Scientist: What surface does this antibody Fv cover on its target, a DUF4160 domain-containing protein from Herbaspirillum?

The target sequence: MRICSYKGLVVSVFTRDEHCPPHVHVGHGRWDARYQFSFWHDGVALWDVRPMWSAPGIALLEELRQVIEQPDHLRRARQRWWQSRASVCLDHQQWDPRREEVVSPSVFRRHAVDIVWARYAPERDSTLIQLAGQASPLEIQ

The starting design: VH: QVQLQESGPGLVKPSETLSLTCTVSGFSINGRRFHWVRQAPGKGLEWLGVISYTGTTTYNTPFTSRLTISVDTSKNQFSLKLSSVTAADTAVYYCARSSFSALSHWGQGTLVTVSS VL: EIVLTQSPDFQSVTPKEKVTITCRASQSGDTYLHWYQQKPDQSPKLLIKHASELLSGIPSRFSGSGSGTDFTLTINSLEAEDAATYYCQQYLNGRWTFGQGTKLEIK

Structure prediction before any mutation:
Amino acid sequence: MRICSYKGLVVSVFTRDEHCPPHVHVGHGRWDARYQFSFWHDGVALWDVRPMWSAPGIALLEELRQVIEQPDHLRRARQRWWQSRASVCLDHQQWDPRREEVVSPSVFRRHAVDIVWARYAPERDSTLIQLAGQASPLEIQ
Amino acid sequence: QVQLQESGPGLVKPSETLSLTCTVSGFSINGRRFHWVRQAPGKGLEWLGVISYTGTTTYNTPFTSRLTISVDTSKNQFSLKLSSVTAADTAVYYCARSSFSALSHWGQGTLVTVSS
Amino acid sequence: EIVLTQSPDFQSVTPKEKVTITCRASQSGDTYLHWYQQKPDQSPKLLIKHASELLSGIPSRFSGSGSGTDFTLTINSLEAEDAATYYCQQYLNGRWTFGQGTKLEIK
């Protein structure tokens, strides 16, 4: 499912056998790059390029990261991922309200609160996170 | 808990460089975008530019030749430099964080006066 | 160049009246239009995002509508505390643009 195009390269969310974390693909016949994105922050990171020996130059990979990071493109990525997976990839995570971050429960953090459920509201471009012990979900937009 | 605070000199001489710092506290800057917005006395809001946590910037067109925005992730700070200032650059300067396309968090603002 | 034009520039209003402020964008940017309130000597405060989504803690007398290039902020029953300057803001093509502002005063 298409997100955007850049220099003839198409950025897409794939619909088969894709697992967390949320990510997009940008492909050329000789290589495929994956960029991870988030439902709770606006950062985009290069995850990997396969195969590495056919990887494009570092400059192009950084240009692609910046293109994907644009608000309109991130909104489409979240919408496409949600439509395909019905998951925001926050299972078994915690929220640290003091840092406004998703954190792993594998390290104890005094202020972190378990995430009971999370979902995406595509019409609002927002993520709803139900925290343990709270009456209503946190909304991240 | 989440705070943005502007700091820097309140008085700058014409032709010199206006320099401000925004200190971010109460959250991680990773994955966030930060803005500078100014407001001349009695006037409206004027967007100056944005920087991502990775240092990628976009500036409002009138300022592209004079404006530099930078980020120091180790200090949780981002900064503004505006060169060759005139009296027209007298304003309250705000730093802000965007949540997607809206400016959801604002600093208190700092007045900068350009005068001899 | 993206320009947002608000109307009116200024309005003096009586409490309990309905107030309508309009914002016209020179280019369409989906619903990436947001409304801010700025009280004297304070920082702007986000009221409404995406044209119509009221933020948590904002009184229900505020509402927003519109799409494309024409947007409206409505205050259904004005209260004295609503005296402020209101700004619309559009995100389009990597840029953030503000309208010139609408100042509301209480009669």

Colleague: It covers a patch of helices, loops and strands rich in charged side chains. The structures are computed, and every change in binding is a prediction from the modelled interface, not a measurement. HC and LC mark the binder's heavy and light chains, each numbered sequentially; residues without a prefix are the target's.

Scientist: What happens with HC T56K, in CDR-H2?

Colleague: The modelled interface deteriorates sharply. HC T56 rests against helical Q66 and hydrogen-bonds to it, while the lysine cannot be placed reliably. A short polar side chain probably fits here better than a long, charged one.

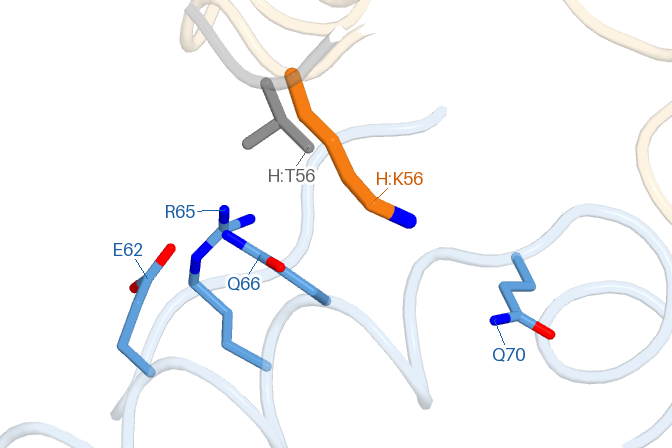
HC T56K near R65 and Q66, with the old side chain gray, the new one orange and target residues blue. Dashes in these pictures mark polar contacts in a single prediction; the text counts only contacts that most of the models share.

Scientist: And HC R33H, in CDR-H1?

Colleague: The modelled interaction gets much stronger, and this mutant becomes the working design. Arginine had a salt bridge to D42, a hydrogen bond to the E69 backbone and contact with P71. Histidine instead bonds to the D42 backbone and lies against E69, while HC Q3 gains a bond to E100. The compact ring may fit well enough to outweigh the lost charge pair.

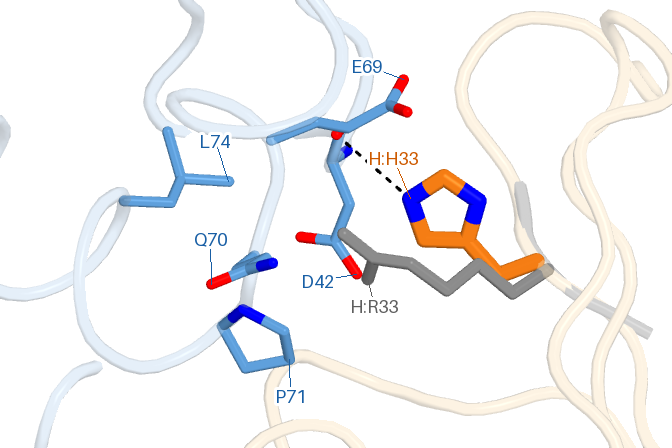
HC R33H with D42, E69 and P71.

Scientist: What does LC E53V do in CDR-L2?

Colleague: It is expected to enhance affinity, so it joins the working design. Valine gives up glutamate's salt bridge to R124 but still leans on that residue. Hydrogen bonds appear from LC Y32 to R75, LC H50 to D125 and the LC S56 backbone to Q141, suggesting that the light chain settles better overall.

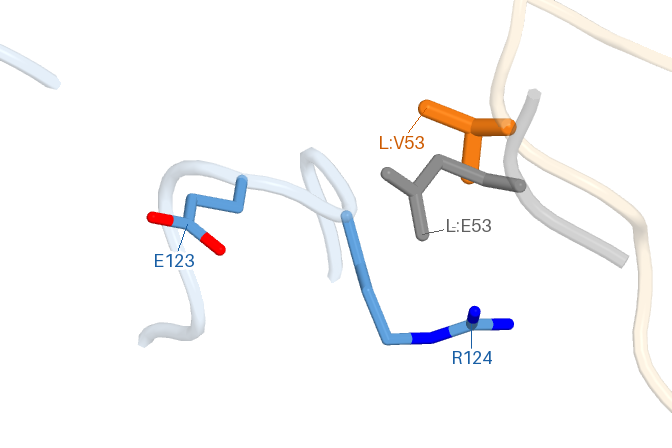
LC E53V beside E123 and R124.

Scientist: How about LC H50K, in the same loop?

Colleague: The modelled interaction gets far weaker. Histidine touches R75 and hydrogen-bonds to D125. Lysine still touches D125 but loses the bond and brings positive charge close to R75. Repulsion is a likely cause, and neighbouring LC K49 also loses its bonds to the target backbone.

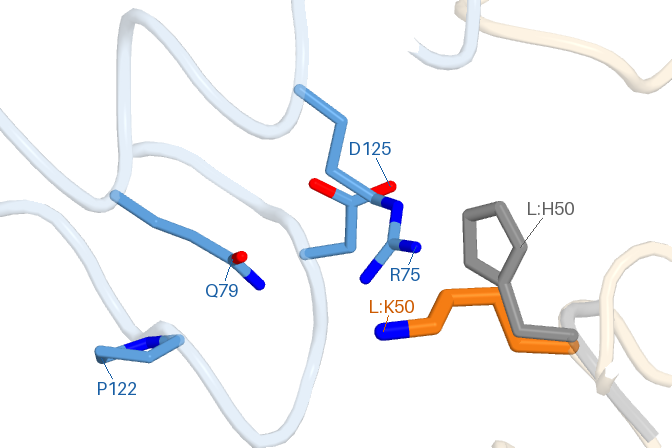
LC H50K with R75 and D125.

Scientist: What comes of HC S99R, in CDR-H3?

Colleague: Predicted affinity holds level, so serine stays. Its hydrogen bond to the Q141 backbone is exchanged for a salt bridge to E100 and contact with I140 and Q141, apparently an even trade.

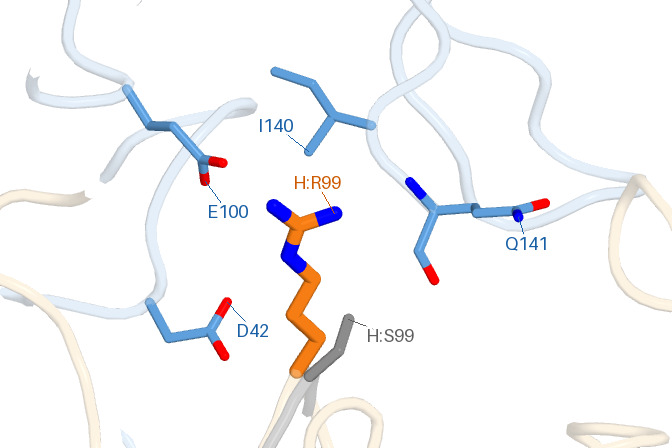
HC S99R with E100, I140 and Q141.

Scientist: And LC W96Y, in CDR-L3?

Colleague: The modelled interface is about as good as before, and the swap is not kept. Tryptophan lies against P71, which tyrosine only grazes, so that contact seems to have some slack.

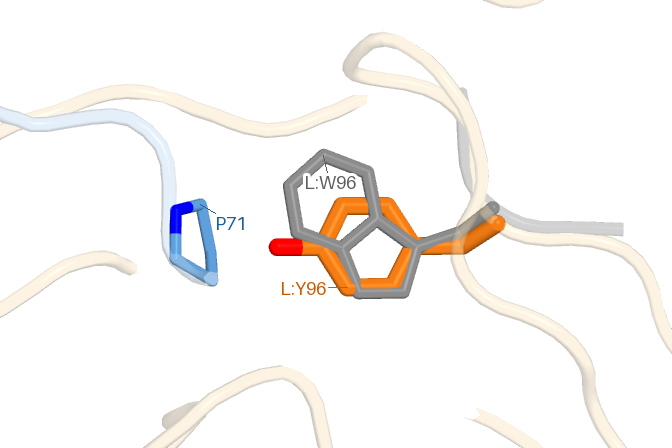
LC W96Y beside P71.

Scientist: What about HC S101I, in CDR-H3?

Colleague: Expected affinity hardly moves, and serine remains. Both side chains meet P71, and contacts elsewhere are both gained and lost. Extra hydrophobic bulk brings no evident benefit.

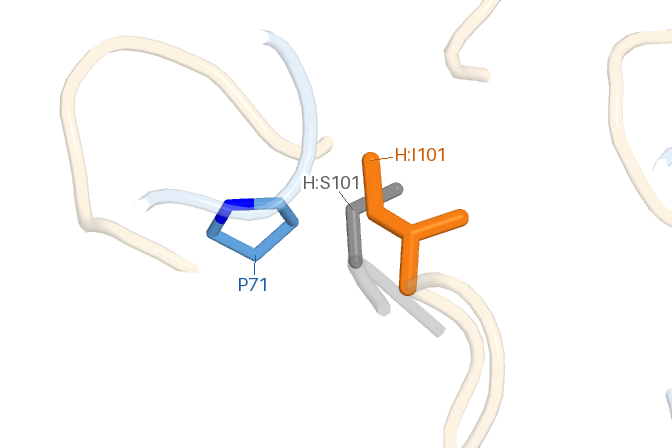
HC S101I beside P71.

Scientist: How does HC S28Y fare in CDR-H1?

Colleague: It is expected to reduce affinity. Tyrosine keeps the backbone bond with R99 and still touches R99 and E101, but loses serine's hydrogen bond to E101. Either that loss or the ring's bulk could be responsible.

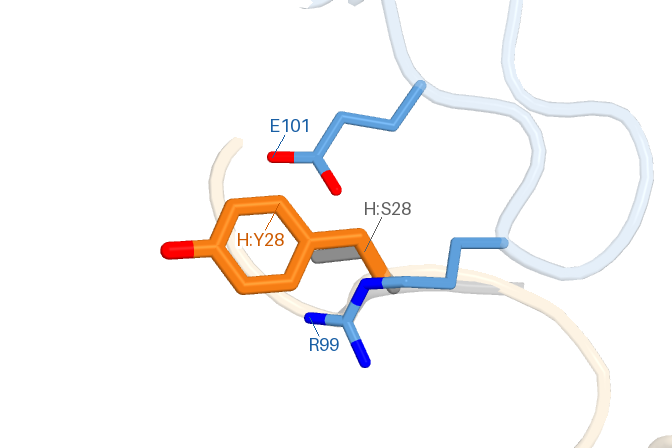
HC S28Y with R99 and E101.

Scientist: Suppose HC S28G comes with LC Y91T, in CDR-L3?

Colleague: The modelled interaction is essentially unchanged, and neither is kept. Glycine retains only the backbone bond with R99, while LC T91 holds P71 but lets go of D72. Glycine also lacks the E101 bond, so bulk looks the better explanation for HC S28Y, though the paired swap clouds the comparison.

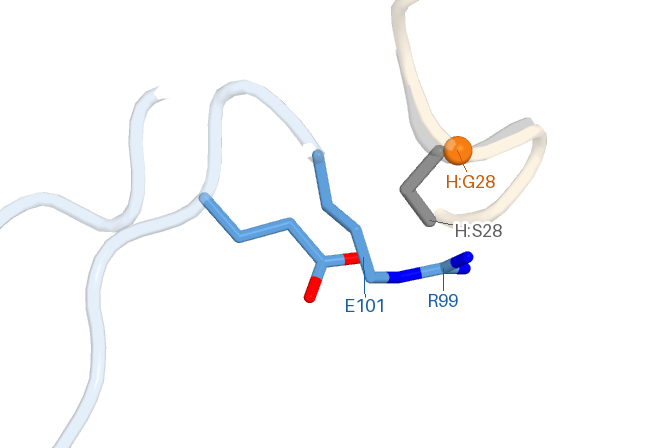
HC S28G with R99 and E101.

Scientist: What about LC Y32K, in CDR-L1, together with LC W96Y?

Colleague: The modelled interface deteriorates. Lysine forms a salt bridge with D72 but drops tyrosine's contact and hydrogen bond with R75. LC Y96 again only brushes P71, and HC H33 loses its bond to D42. Since LC W96Y alone was neutral, the lysine or the combination is implicated, perhaps through positive charge near R75.

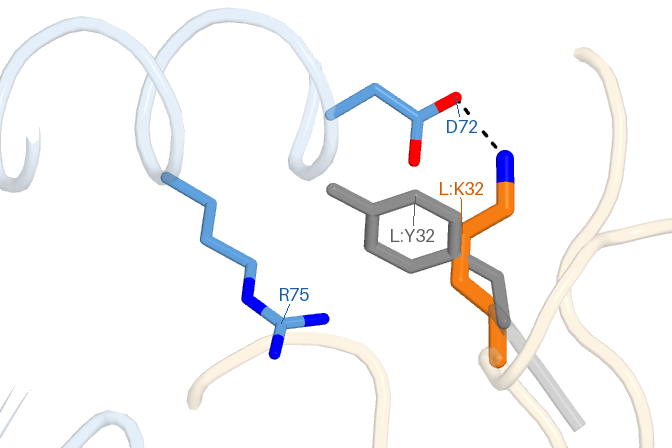
LC Y32K with D72 and R75.

Scientist: And HC S28N?

Colleague: Predicted binding stays about the same, so serine is retained. Asparagine reproduces its contacts with R99 and E101, hydrogen bonds included, consistent with a site that accepts modest side chains.

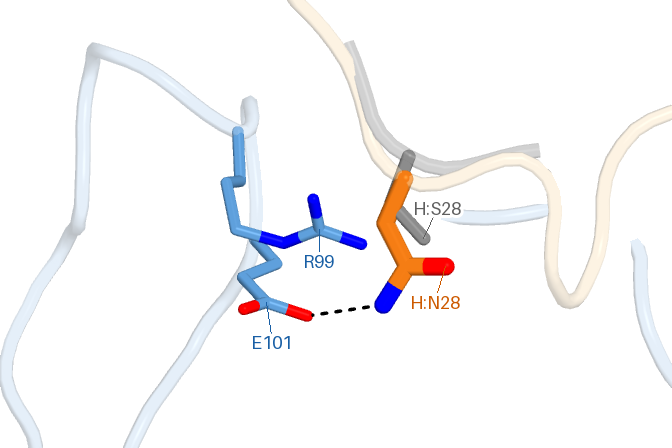
HC S28N with R99 and E101.

Scientist: What does HC S99H do?

Colleague: It leaves the modelled interface about level and is not adopted. Histidine rests on Q141 in place of serine's bond to that backbone, and HC F100 picks up contact with R75, to no net advantage.

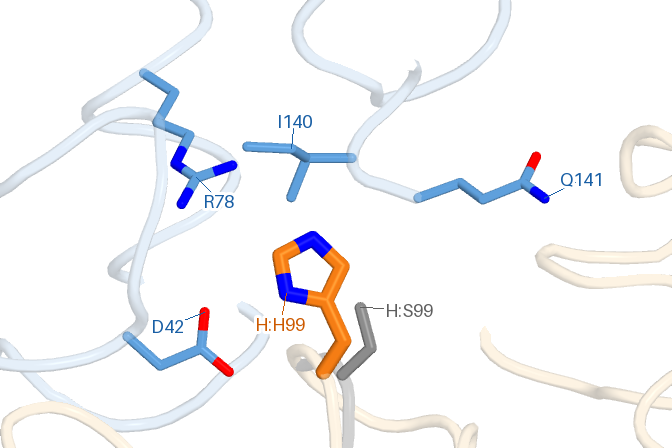
HC S99H near D42, I140 and Q141.

Scientist: How about HC S99R with its neighbour swapped too, HC F100G?

Colleague: The modelled interface improves, and both enter the working design. Glycine sheds phenylalanine's packing against D42, L74, R78 and D125 but keeps the backbone bond to D42. Arginine now forms a salt bridge with D42, bonds to the F39 backbone and touches I140 and Q141, despite lying near positive R78. Alone, HC S99R was neutral and paired with E100, so removing the ring plausibly opens a better position for it. HC F100G alone is untested.

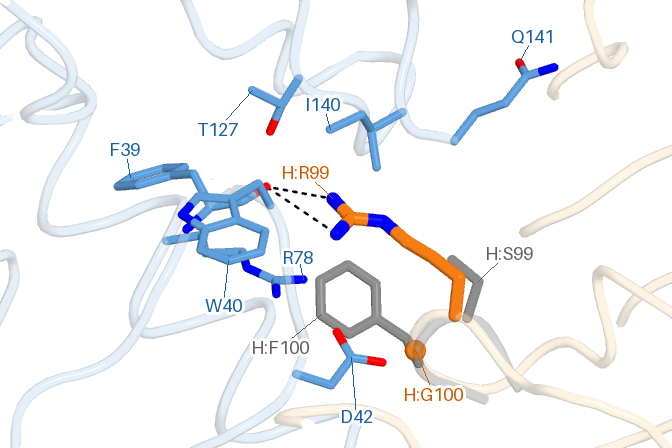
HC S99R and HC F100G with F39, D42, R78, I140 and Q141.

Scientist: What follows from LC T31I with LC Y32I, in CDR-L1?

Colleague: No real change in affinity is expected, and neither is carried forward. LC T31 only skimmed R75, and its replacement has no lasting contact. LC I32 keeps D72 but loses R75, which suggests that this tyrosine's hold on R75 is dispensable.

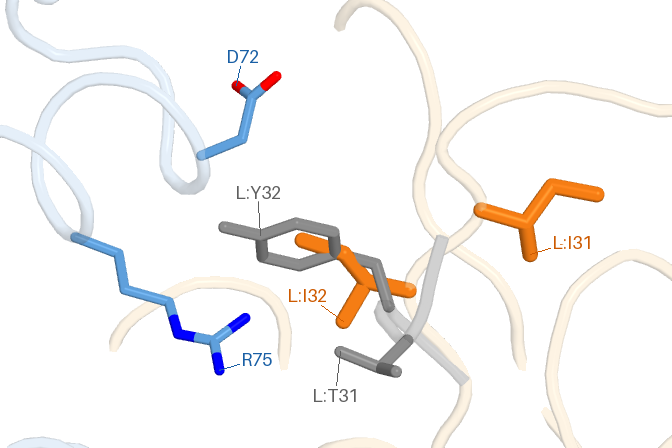
LC T31I and LC Y32I near D72 and R75.

Scientist: And HC G26R, in CDR-H1?

Colleague: The modelled interaction is much the same, so glycine stays. Either residue sits at the fringe of the P97 to E100 stretch, where the added charge finds no firm partner.

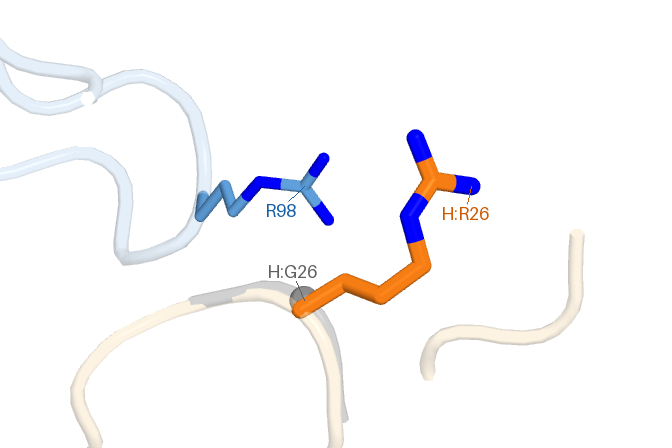
HC G26R near R98.

Scientist: What about LC Y32T?

Colleague: Predicted affinity is steady, and tyrosine remains. Threonine keeps no stable contact with D72 or R75, so the contacts don't explain this tolerance. It does support the idea that lysine's charge, more than tyrosine's absence, was the earlier problem.

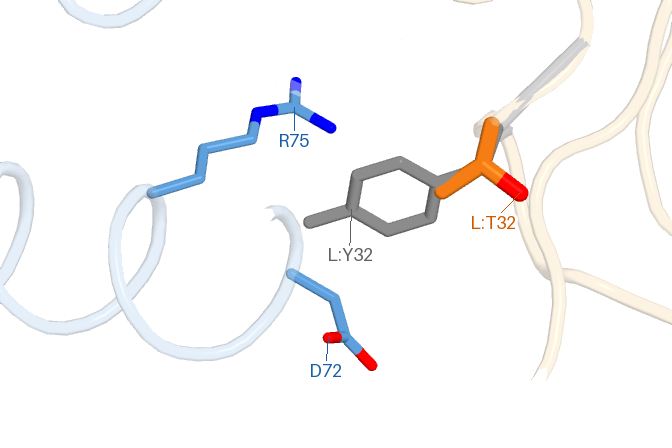
LC Y32T near D72 and R75.

Scientist: Which design comes out best overall?

Colleague: The one carrying HC R33H, HC S99R, HC F100G and LC E53V. Its modelled interface is far better than the starting one and is confidently predicted.

Its sequence: VH: QVQLQESGPGLVKPSETLSLTCTVSGFSINGRHFHWVRQAPGKGLEWLGVISYTGTTTYNTPFTSRLTISVDTSKNQFSLKLSSVTAADTAVYYCARSRGSALSHWGQGTLVTVSS VL: EIVLTQSPDFQSVTPKEKVTITCRASQSGDTYLHWYQQKPDQSPKLLIKHASVLLSGIPSRFSGSGSGTDFTLTINSLEAEDAATYYCQQYLNGRWTFGQGTKLEIK

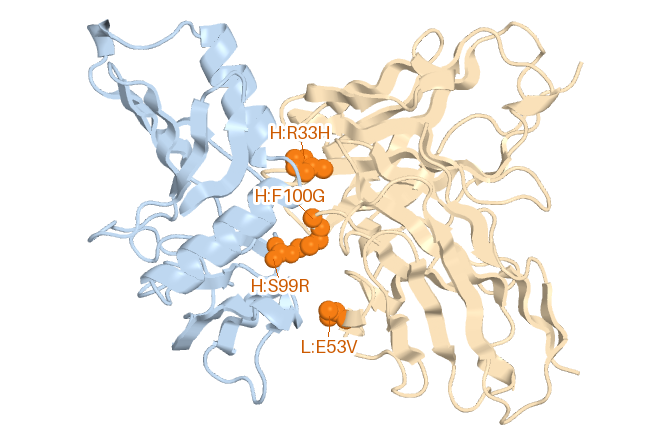
The whole final complex, with the target pale blue, the binder pale orange and side chains that differ from the start as orange spheres.

Scientist: So what does this target want from a binder?

Colleague: The predictions favor close polar contact with the loop around D42: histidine at HC 33, backbone bonds from HC G31, and arginine at HC 99 paired with glycine at HC 100. On the light chain they favor valine over glutamate at LC 53, against R124, and histidine at LC 50, between R75 and D125. Short, polar HC T56 suits Q66, and a small or modest residue at HC 28 suits R99 and E101. HC R97 pairs with E100, though no swap tests it, and the positions around P71 tolerate some variation.

They disfavor lysine at HC 56, LC 50 and probably LC 32, all near target arginines, as well as a bulky ring at HC 28. Even on this charged surface, a salt bridge alone is a poor guide to predicted affinity; fit and neighbouring charges appear to matter more.